Designing a nanobody against an Enterobacterales ADP-ribosyltransferase

The surface this nanobody covered, on an ADP-ribosyltransferase from Enterobacterales, combined a helical patch, a set of strands and their neighbouring loops. It offered aromatic side chains to pack against, acidic ones to pair with, and backbone available for hydrogen bonds. Nothing was assayed: all structures and binding effects were a model's predictions.

Target sequence: MTGLSACLGRSTYDELAEQMESRKGCHDDVWEVDDKVSIFYYTGDNYLQINESLREYSTNALVTKDTKIKSVADFISSALSKTKDHSYDLVFRWENDVHLDIRSVEVGNIIRYASFVSTSVDPKFTFYNSKPRKLTIKEPLGAYIADYSKCNIESELLIDKGAFFIIEHIDVKSNSIALRQLDSSELLQIKTNLINGEVA

Starting nanobody: QVQLVESGGGLVQAGGSLRLSCAASGIPVSSAHMAWYRQDPGKQRALVARIYISGSTEYDDSVKGRFTISRDNAKNTVHLQMNSLKPEDTAVYYCNAVLSRLESGYWGQGTQVTVSS

Backbone model:
């Protein structure tokens, strides 16, 4: 019994592992069954609880949190740490601006997402024509997961939890913000104010 | 355009009941994960109950057995039946809808629930 099996429970784990043993995808050379299971589990309904828990913990370290959800998040991060897809220069996400009011941020601000950051490689994936705010993210450090997703039509590239982004452009007319993901070497030099992305 | 409008809040004595309603427009409620959150002064919004697209439900431990979330697809509404109310349930309650991992959720304006002893 793996650590992931203990977190998910035997019945849930066995069902997902069976599905993932036959699943083929672009990371088969480095991902084991548990990596695939953790990604698939995230892409079902469970991303809501996982990301909500990560955001809650990051803003209030004294809040009691579900240790199983934290452990599952670490398994997902472990899978993401094994591979990154560099063939996508630009990925897309859409957010209501409860936290990122376009008038309250400026170029050069650093945004940290406590959660995993789901993006699409397809700029027109959704029938998107009027969404609150379009985020375009350059130089993403993530893994293309559609092959292992419960819903592969989203063409998802998944960025690990705790990622940092710098605002490079703000277009009030089109209600969009252009971000670039920061790598670890750039993070060592940051002294700017941090903004939390997508906080309830 | 997605819009969520809450109603049904108010003042109630401890032990009483309230039924909150969330009227959605711009999306079918069956196509989104729908939820009720509460917000206490100075705190982040906290999940109270969720009904997933699948129909599965999730509840905060403090409300299990007392609150029930449900969905009426014909009326395009989501409800929170709140029984055995306690003063600790006093908060602003918000309806939330999430359509996709690729986007943040949508929020209503909130409805106040006040439970007096």
């Amino acid at each position: 019994m793996t650590g992931l099996s203990a977190c998910l429970g035997r019945s849930t784990y066995d069902e997902l592992a069976e599905q993932m043993e036959s699943r083929k995808g672009c990371h088969d050379d480095v991902w084991e069954v548990d990596d695939k299971v953790s990604i698939f589990y995230y892409t079902g309904d469970n991303y809501l609880q996982i990301n909500e828990s990560l955001r809650e913990y990051s803003t209030n370290a004294l809040v009691t949190k579900d240790t199983k959800i934290k452990s599952v998040a670490d398994f997902i991060s472990s899978a993401l740490s094994k591979t990154k897809d560099h063939s996508y220069d630009l990925v897309f996400r859409w957010e209501n601006d409860v936290h990122l009011d376009i008038r309250s941020v400026e170029v050069g601000n650093i945004i940290r997402y406590a959660s995993f950051v789901s993006t699409s490689v397809d700029p027109k994936f959704t029938f998107y024509n009027s969404k609150p705010r379009k985020l375009t993210i350059k130089e993403p450090l993530g893994a293309y997961i559609a092959d292992y997703s419960k819903c592969n039509i989203e063409s998802e590239l998944l960025i690990d939890k705790g990622a940092f982004f710098i605002i490079e452009h703000i277009d009030v007319k089109s209600n969009s913000i252009a971000l670039r993901q920061l790598d670890s070497s750039e993070l060592l030099q940051i002294k700017t104010n941090l903004i939390n992305g997508e906080v309830a | 355009q997605v819009q969520l409008v809450e109603s049904g809040g108010g003042l109630v004595q401890a032990g009483g009941s309230l039924r909150l309603s969330c009227a959605a427009s711009g999306i079918p409620v069956s196509s989104a994960h729908m939820a009720w959150y509460r917000q206490d002064p100075g705190k982040q919004r906290a999940l109270v109950a969720r009904i997933y697209i699948s129909g599965s439900t999730e509840y905060d431990d403090s409300v299990k057995g007392r609150f029930t979330i449900s969905r009426d697809n014909a009326k395009n509404t989501v409800h929170l039946q709140m029984n055995s109310l306690k003063p600790e349930d006093t908060a602003v309650y918000y309806c939330n809808a999430v359509l996709s991992r690729l986007e943040s959720g949508y929020w209503g304006q909130g409805t106040q629930v006040t439970v007096s002893s």

Numbering ran sequentially along each chain, following no antibody scheme. At the start, the binder's CDR1, CDR2 and framework met the target's helical residues between D45 and E52, while CDR3 reached the strands around W94. Each mutant was made from the parent, the best design so far, and compared with it.

1. R101→L, in CDR3, was predicted to bind far more weakly. The arginine had formed salt bridges with target E154 and E156 and lain against Y42, T43 and Y47. The mutant could not be placed reliably, plausibly because leucine brought neither charge nor side-chain hydrogen bonds to this acidic site.

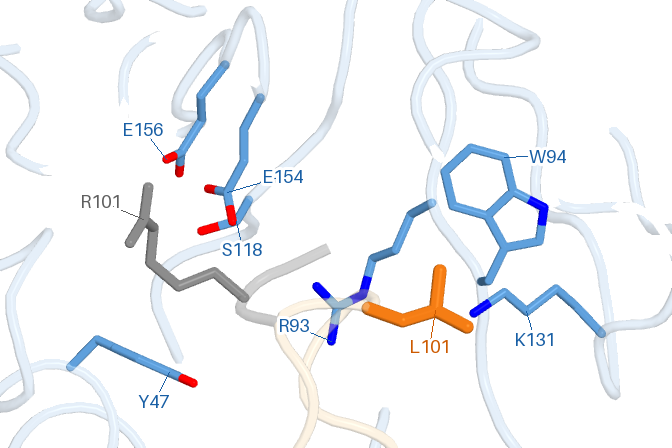
R101→L overlaid on the parent's pose, with the old side chain gray, the new one orange and target residues, including Y47, E154 and E156, blue. Dashes in these pictures mark polar contacts in a single prediction; only those that persist from model to model count as bonds in the text.

2. Y52→I/E58→R/S100→G ranked far worse. In CDR2, Y52 had rested on target D45 and L48, and E58 had hydrogen-bonded to target Q49; CDR3's S100 had only grazed the surface. No dependable pose emerged, so the lost ring, reversed charge and more flexible backbone all remained suspects.

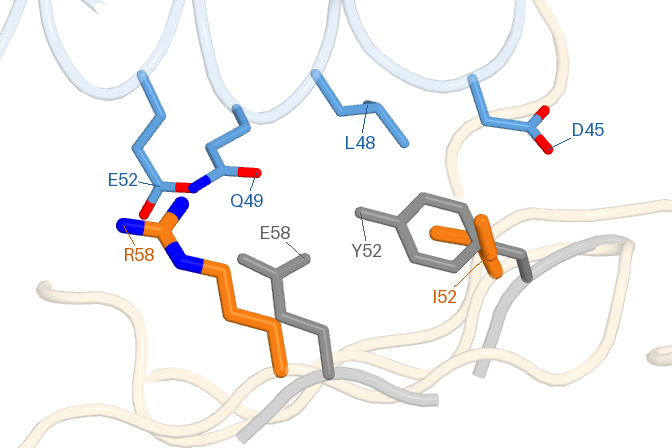
Y52→I and E58→R beside target D45, L48, Q49 and E52.

3. Y52→K/L102→D/E103→M also ranked far worse, with no settled binding position. CDR3's L102 had nestled among target W94, S118, T119, S120, F125 and E154. Burying an aspartate there, beside a glutamate, was probably costly, although the accompanying mutations could have contributed.

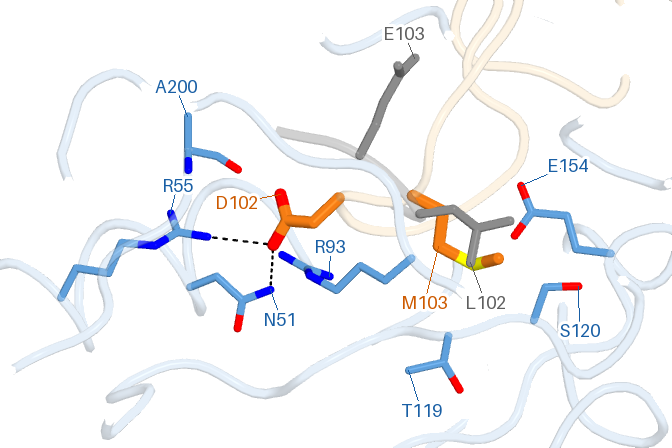
L102→D and E103→M with target R93, T119, S120 and E154.

4. For H33→Y/L102→H/S104→G, the prediction was much weaker binding. CDR1's H33 had touched target L48, while binder L102 and S104 had paired their backbones with target W94. A polar ring and a flexible glycine might have disturbed that pairing, but the pose was too uncertain to tell.

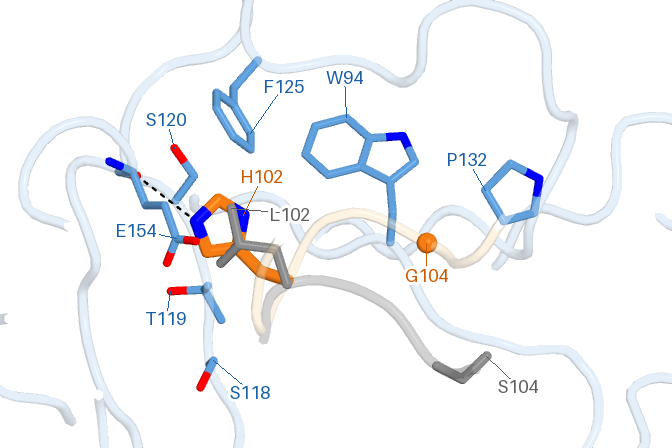
L102→H and S104→G near target W94, S118 and F125.

5. E58→N/L102→A was predicted to bind far more weakly. The alanine kept the backbone hydrogen bond to target W94, but its packing shrank to T119, and the asparagine gave up the hydrogen bond to target Q49. An underfilled pocket was a likely explanation, since alanine offered only a methyl group.

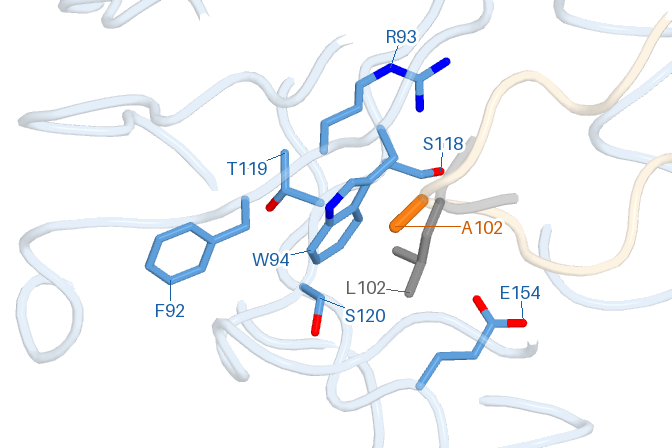
L102→A among target W94, S118, T119 and S120.

6. V98→I/S100→A ranked far worse. CDR3's V98 had sat against target Y47 and L48, and binder S100 had brushed target Y47 and E154. Chemically the step was small, a carbon added and a hydroxyl removed, yet no reliable pose remained to show which mattered.

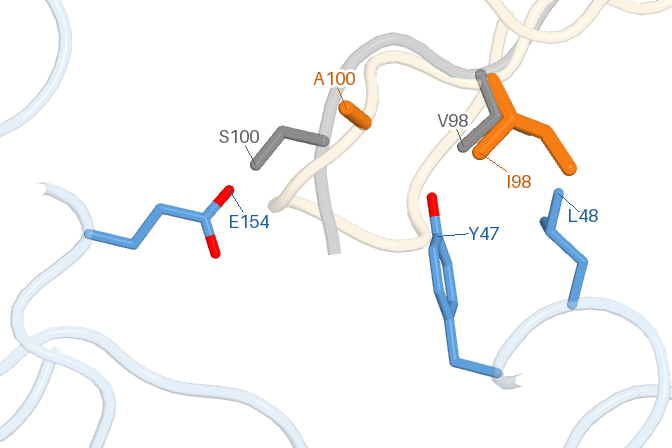
V98→I and S100→A overlaid on the parent's pose, with target Y47, L48 and E154.

7. With H33→M/Y106→I, predicted binding was much weaker. The binder's histidine had contacted target L48, and its CDR3 tyrosine target P132. Both flat rings gave way to nonpolar chains, and without a trustworthy placement their effects could not be separated.

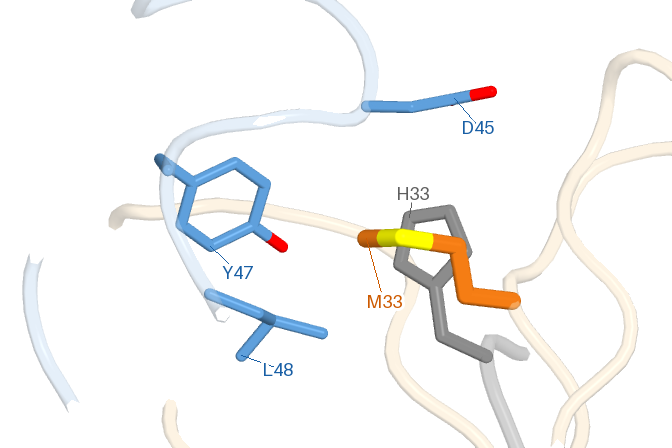
H33→M beside target D45, Y47 and L48.

8. Y52→H/E58→N/L102→V was predicted to bind more tightly and became the parent. Valine, unlike alanine, kept all of leucine's pocket contacts. The histidine held target D45 but let go of L48, and the asparagine scarcely reached target Q49. Elsewhere, binder I27, S54 and S100 gained contacts with target Y128, D45 and E154 respectively, while some others lapsed. The shorter valine may have let the loop settle differently, but this mutant alone could not assign credit.

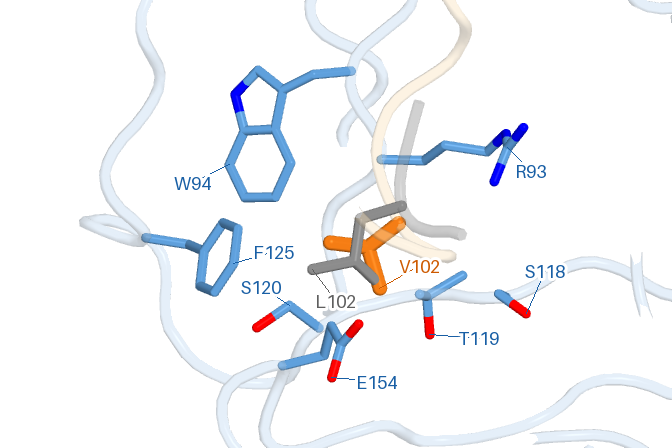
L102→V among target W94, T119, F125 and E154.

9. H33→L/N58→Y/Y106→L ranked far worse and yielded no credible pose. In this parent, binder H33 had lain against target Y47 and L48, and binder Y106 against target N96. Replacing both rings had again gone badly, though the bulky tyrosine at 58 complicated the comparison.

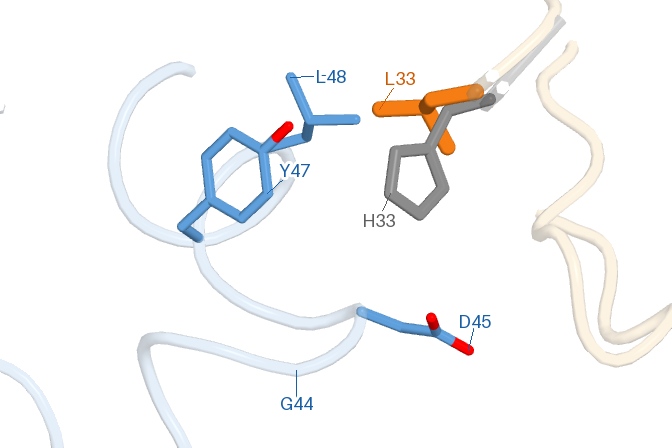
H33→L overlaid on the parent's pose, near target D45, Y47 and L48.

10. V98→L/S100→H was predicted to bind far more weakly. The leucine still met target Y47 and L48, and the histidine added target F127 to the serine's partners, F125 and E154. These contacts did not explain the drop; crowding by larger side chains was one possibility.

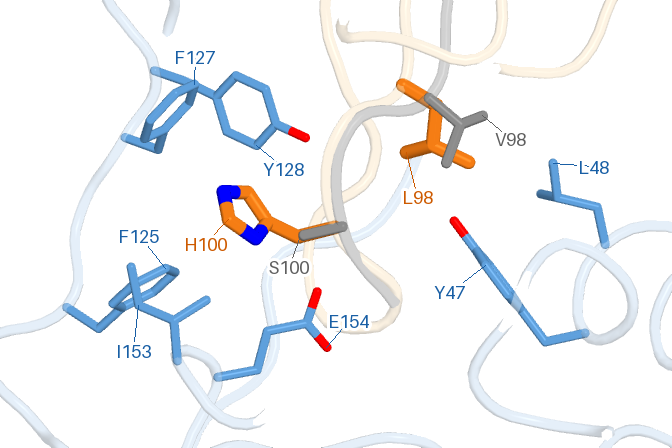
V98→L and S100→H with target Y47, L48, F125, F127 and E154.

11. N58→E/V102→L/E103→D ranked worse. The restored glutamate found no lasting partner, the leucine touched the same pocket residues as valine, and the aspartate only skimmed target R93 and W94. Nearby, binder S100 lost its packing against target E154, hinting at a small shift in CDR3.

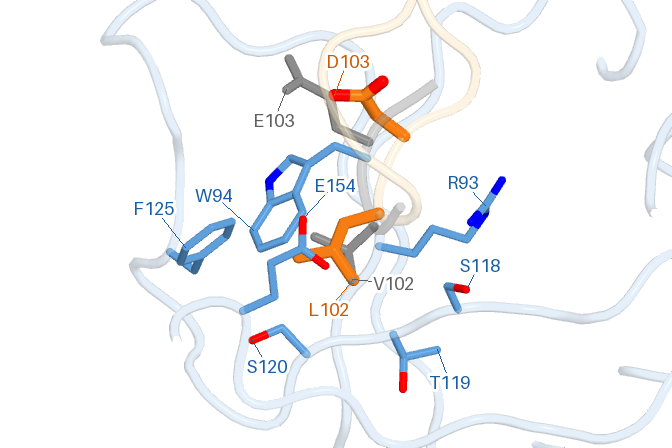
V102→L and E103→D near target R93, W94 and F125.

12. V102→L alone ranked worse, isolating a preference for valine. The pocket contacts were unchanged, but binder S100 again lost its packing on target E154, and binder R101 traded a hydrogen bond to the backbone of target C151 for one to S149. Valine's advantage therefore seemed to lie in how it positioned its neighbours.

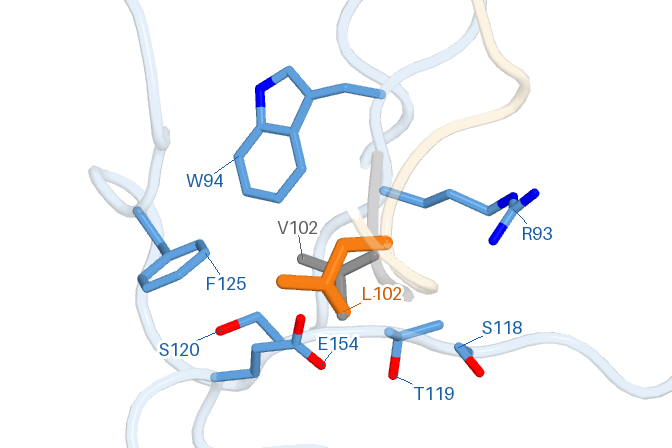
V102→L among target W94, S118, S120 and E154.

13. S100→K/V102→N/Y106→M was predicted to bind far more weakly, and in a different pose. The lysine took up the acidic site at target E154 and E156, which binder R101 had occupied in the parent. The asparagine lost the backbone bond to target W94, and the methionine lay on target F125 and F127. New salt bridges apparently could not compensate for a rearranged loop.

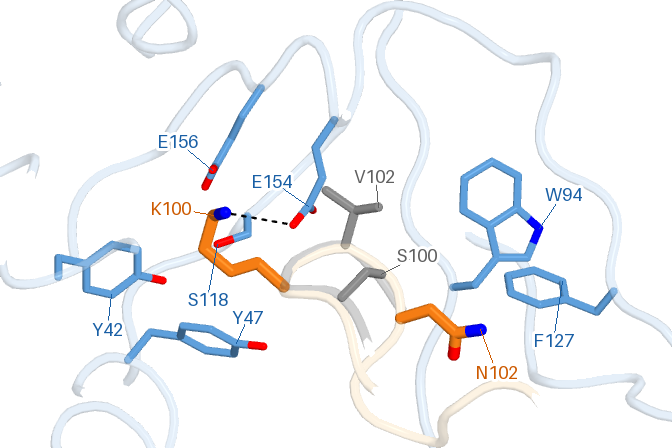
S100→K and V102→N with target Y47, W94, F127, E154 and E156.

14. H52→Y/L99→Y ranked better and was carried forward. Tyrosine at 52 regained target L48, although binder S54 lost its hydrogen bond to target D45. In CDR3, the leucine had touched target Y128, whereas the new tyrosine also reached F127. Broader aromatic packing plausibly helped, at either position or both.

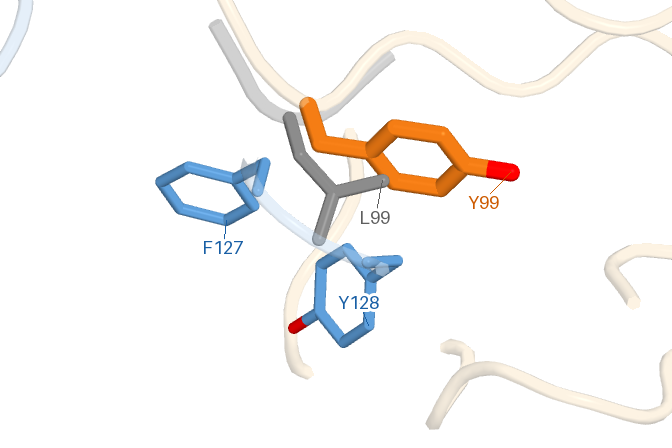
L99→Y beside target F127 and Y128.

15. For N58→S/E103→Y, weaker binding was predicted. The serine made no consistent contact. The tyrosine spread across target W94, F125, F127 and P132 and bonded to the F127 backbone, but the glutamate's hydrogen bond to target N96 disappeared. The wider contact brought no net benefit, for no clear reason.

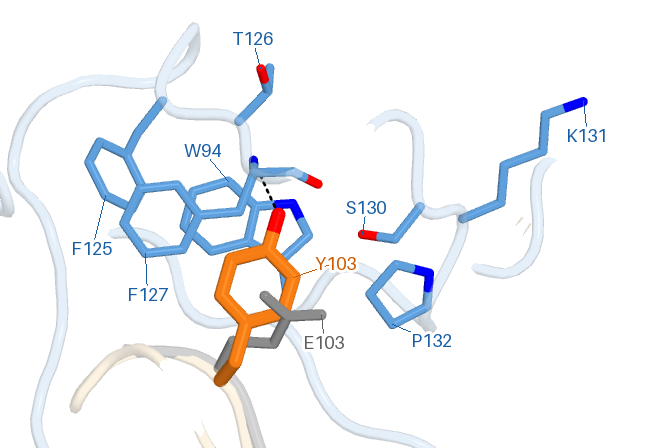
E103→Y with target W94, F125, F127 and P132.

16. E103→D was predicted to bind more tightly and gave the new parent. Aspartate kept the charge and the contact with target W94, while dropping the hydrogen bond to N96. Binder V2 and S100 gained packing on target Y128 and F125 respectively, as other contacts with N96 loosened. Perhaps the shorter side chain let the binder lean toward the aromatic loop. Any such benefit had been hidden in mutant 11, which also carried V102→L.

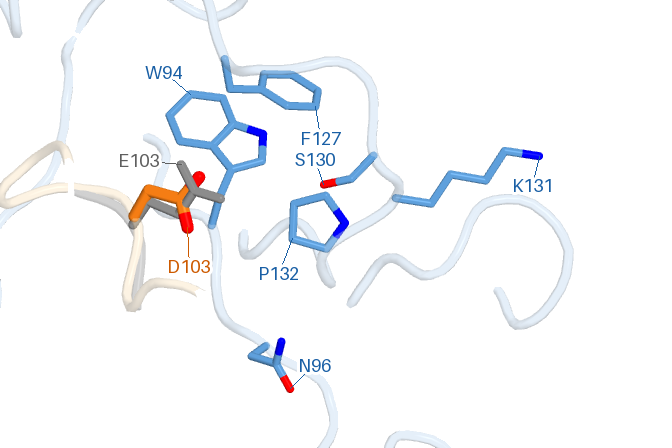
E103→D near target W94, N96 and F127.

17. R101→S ranked far worse. Serine still hydrogen-bonded to target E154 and E156, but the salt bridges vanished, along with packing on Y42 and T43. Taken with the leucine mutant, this suggested that the site needed arginine's combination of reach and positive charge.

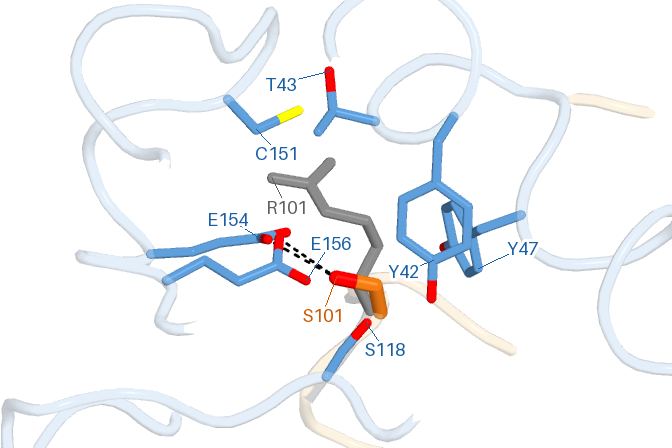
R101→S among target Y42, T43, Y47, E154 and E156.

18. Y52→K was predicted to bind more weakly. The lysine touched target D45 without forming a salt bridge, and the contact with target L48 was lost. Despite the neighbouring acid, a ring spanning both residues appeared more useful than a flexible positive side chain.

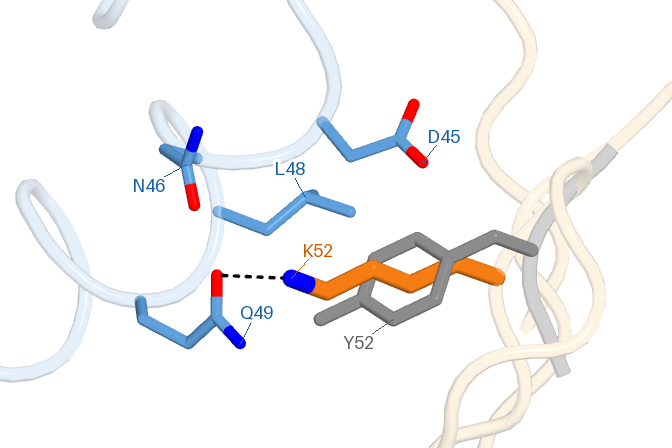
Y52→K beside target D45 and L48.

The best design overall was mutant 16, which ranked far better than the start and had a confidently predicted interface. It carried E58→N/L99→Y/L102→V/E103→D, with position 52 back at its original tyrosine.

Final nanobody: QVQLVESGGGLVQAGGSLRLSCAASGIPVSSAHMAWYRQDPGKQRALVARIYISGSTNYDDSVKGRFTISRDNAKNTVHLQMNSLKPEDTAVYYCNAVYSRVDSGYWGQGTQVTVSS

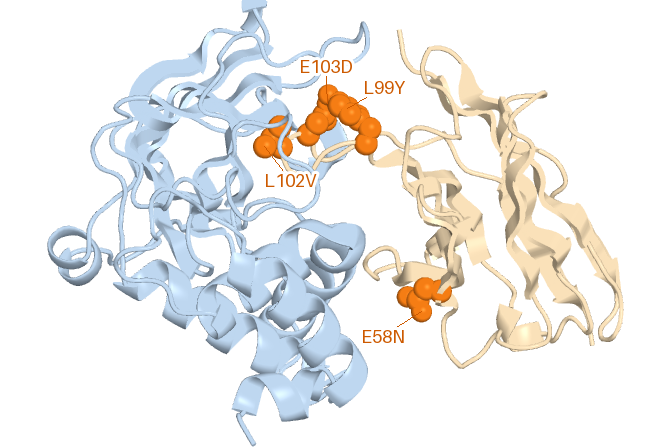
The whole final complex, with the target pale blue, the binder pale orange and side chains that differ from the start as orange spheres.

So what did this target want from a binder? Above all, the predictions favored a closely fitted CDR3: arginine at 101 for target E154 and E156, a compact hydrophobic valine at 102, and backbone pairing from binder 102 and 104 to target W94. At binder 103 they preferred aspartate to glutamate. They also favored tyrosine at 52 across target D45 and L48, and probably tyrosine at 99 against the target's aromatic loop, though that mutation, like asparagine at 58, was never tried alone.

The predictions argued against replacing binder R101, placing lysine at 52, or lengthening valine 102 to leucine. Less directly, because the evidence came from combined mutations, they discouraged tiny, polar or charged residues at 102, enlarging V98, and replacing H33, S100 or Y106. On this surface, the modelled gains seemed to depend more on how the whole loop fitted than on how much any one side chain touched.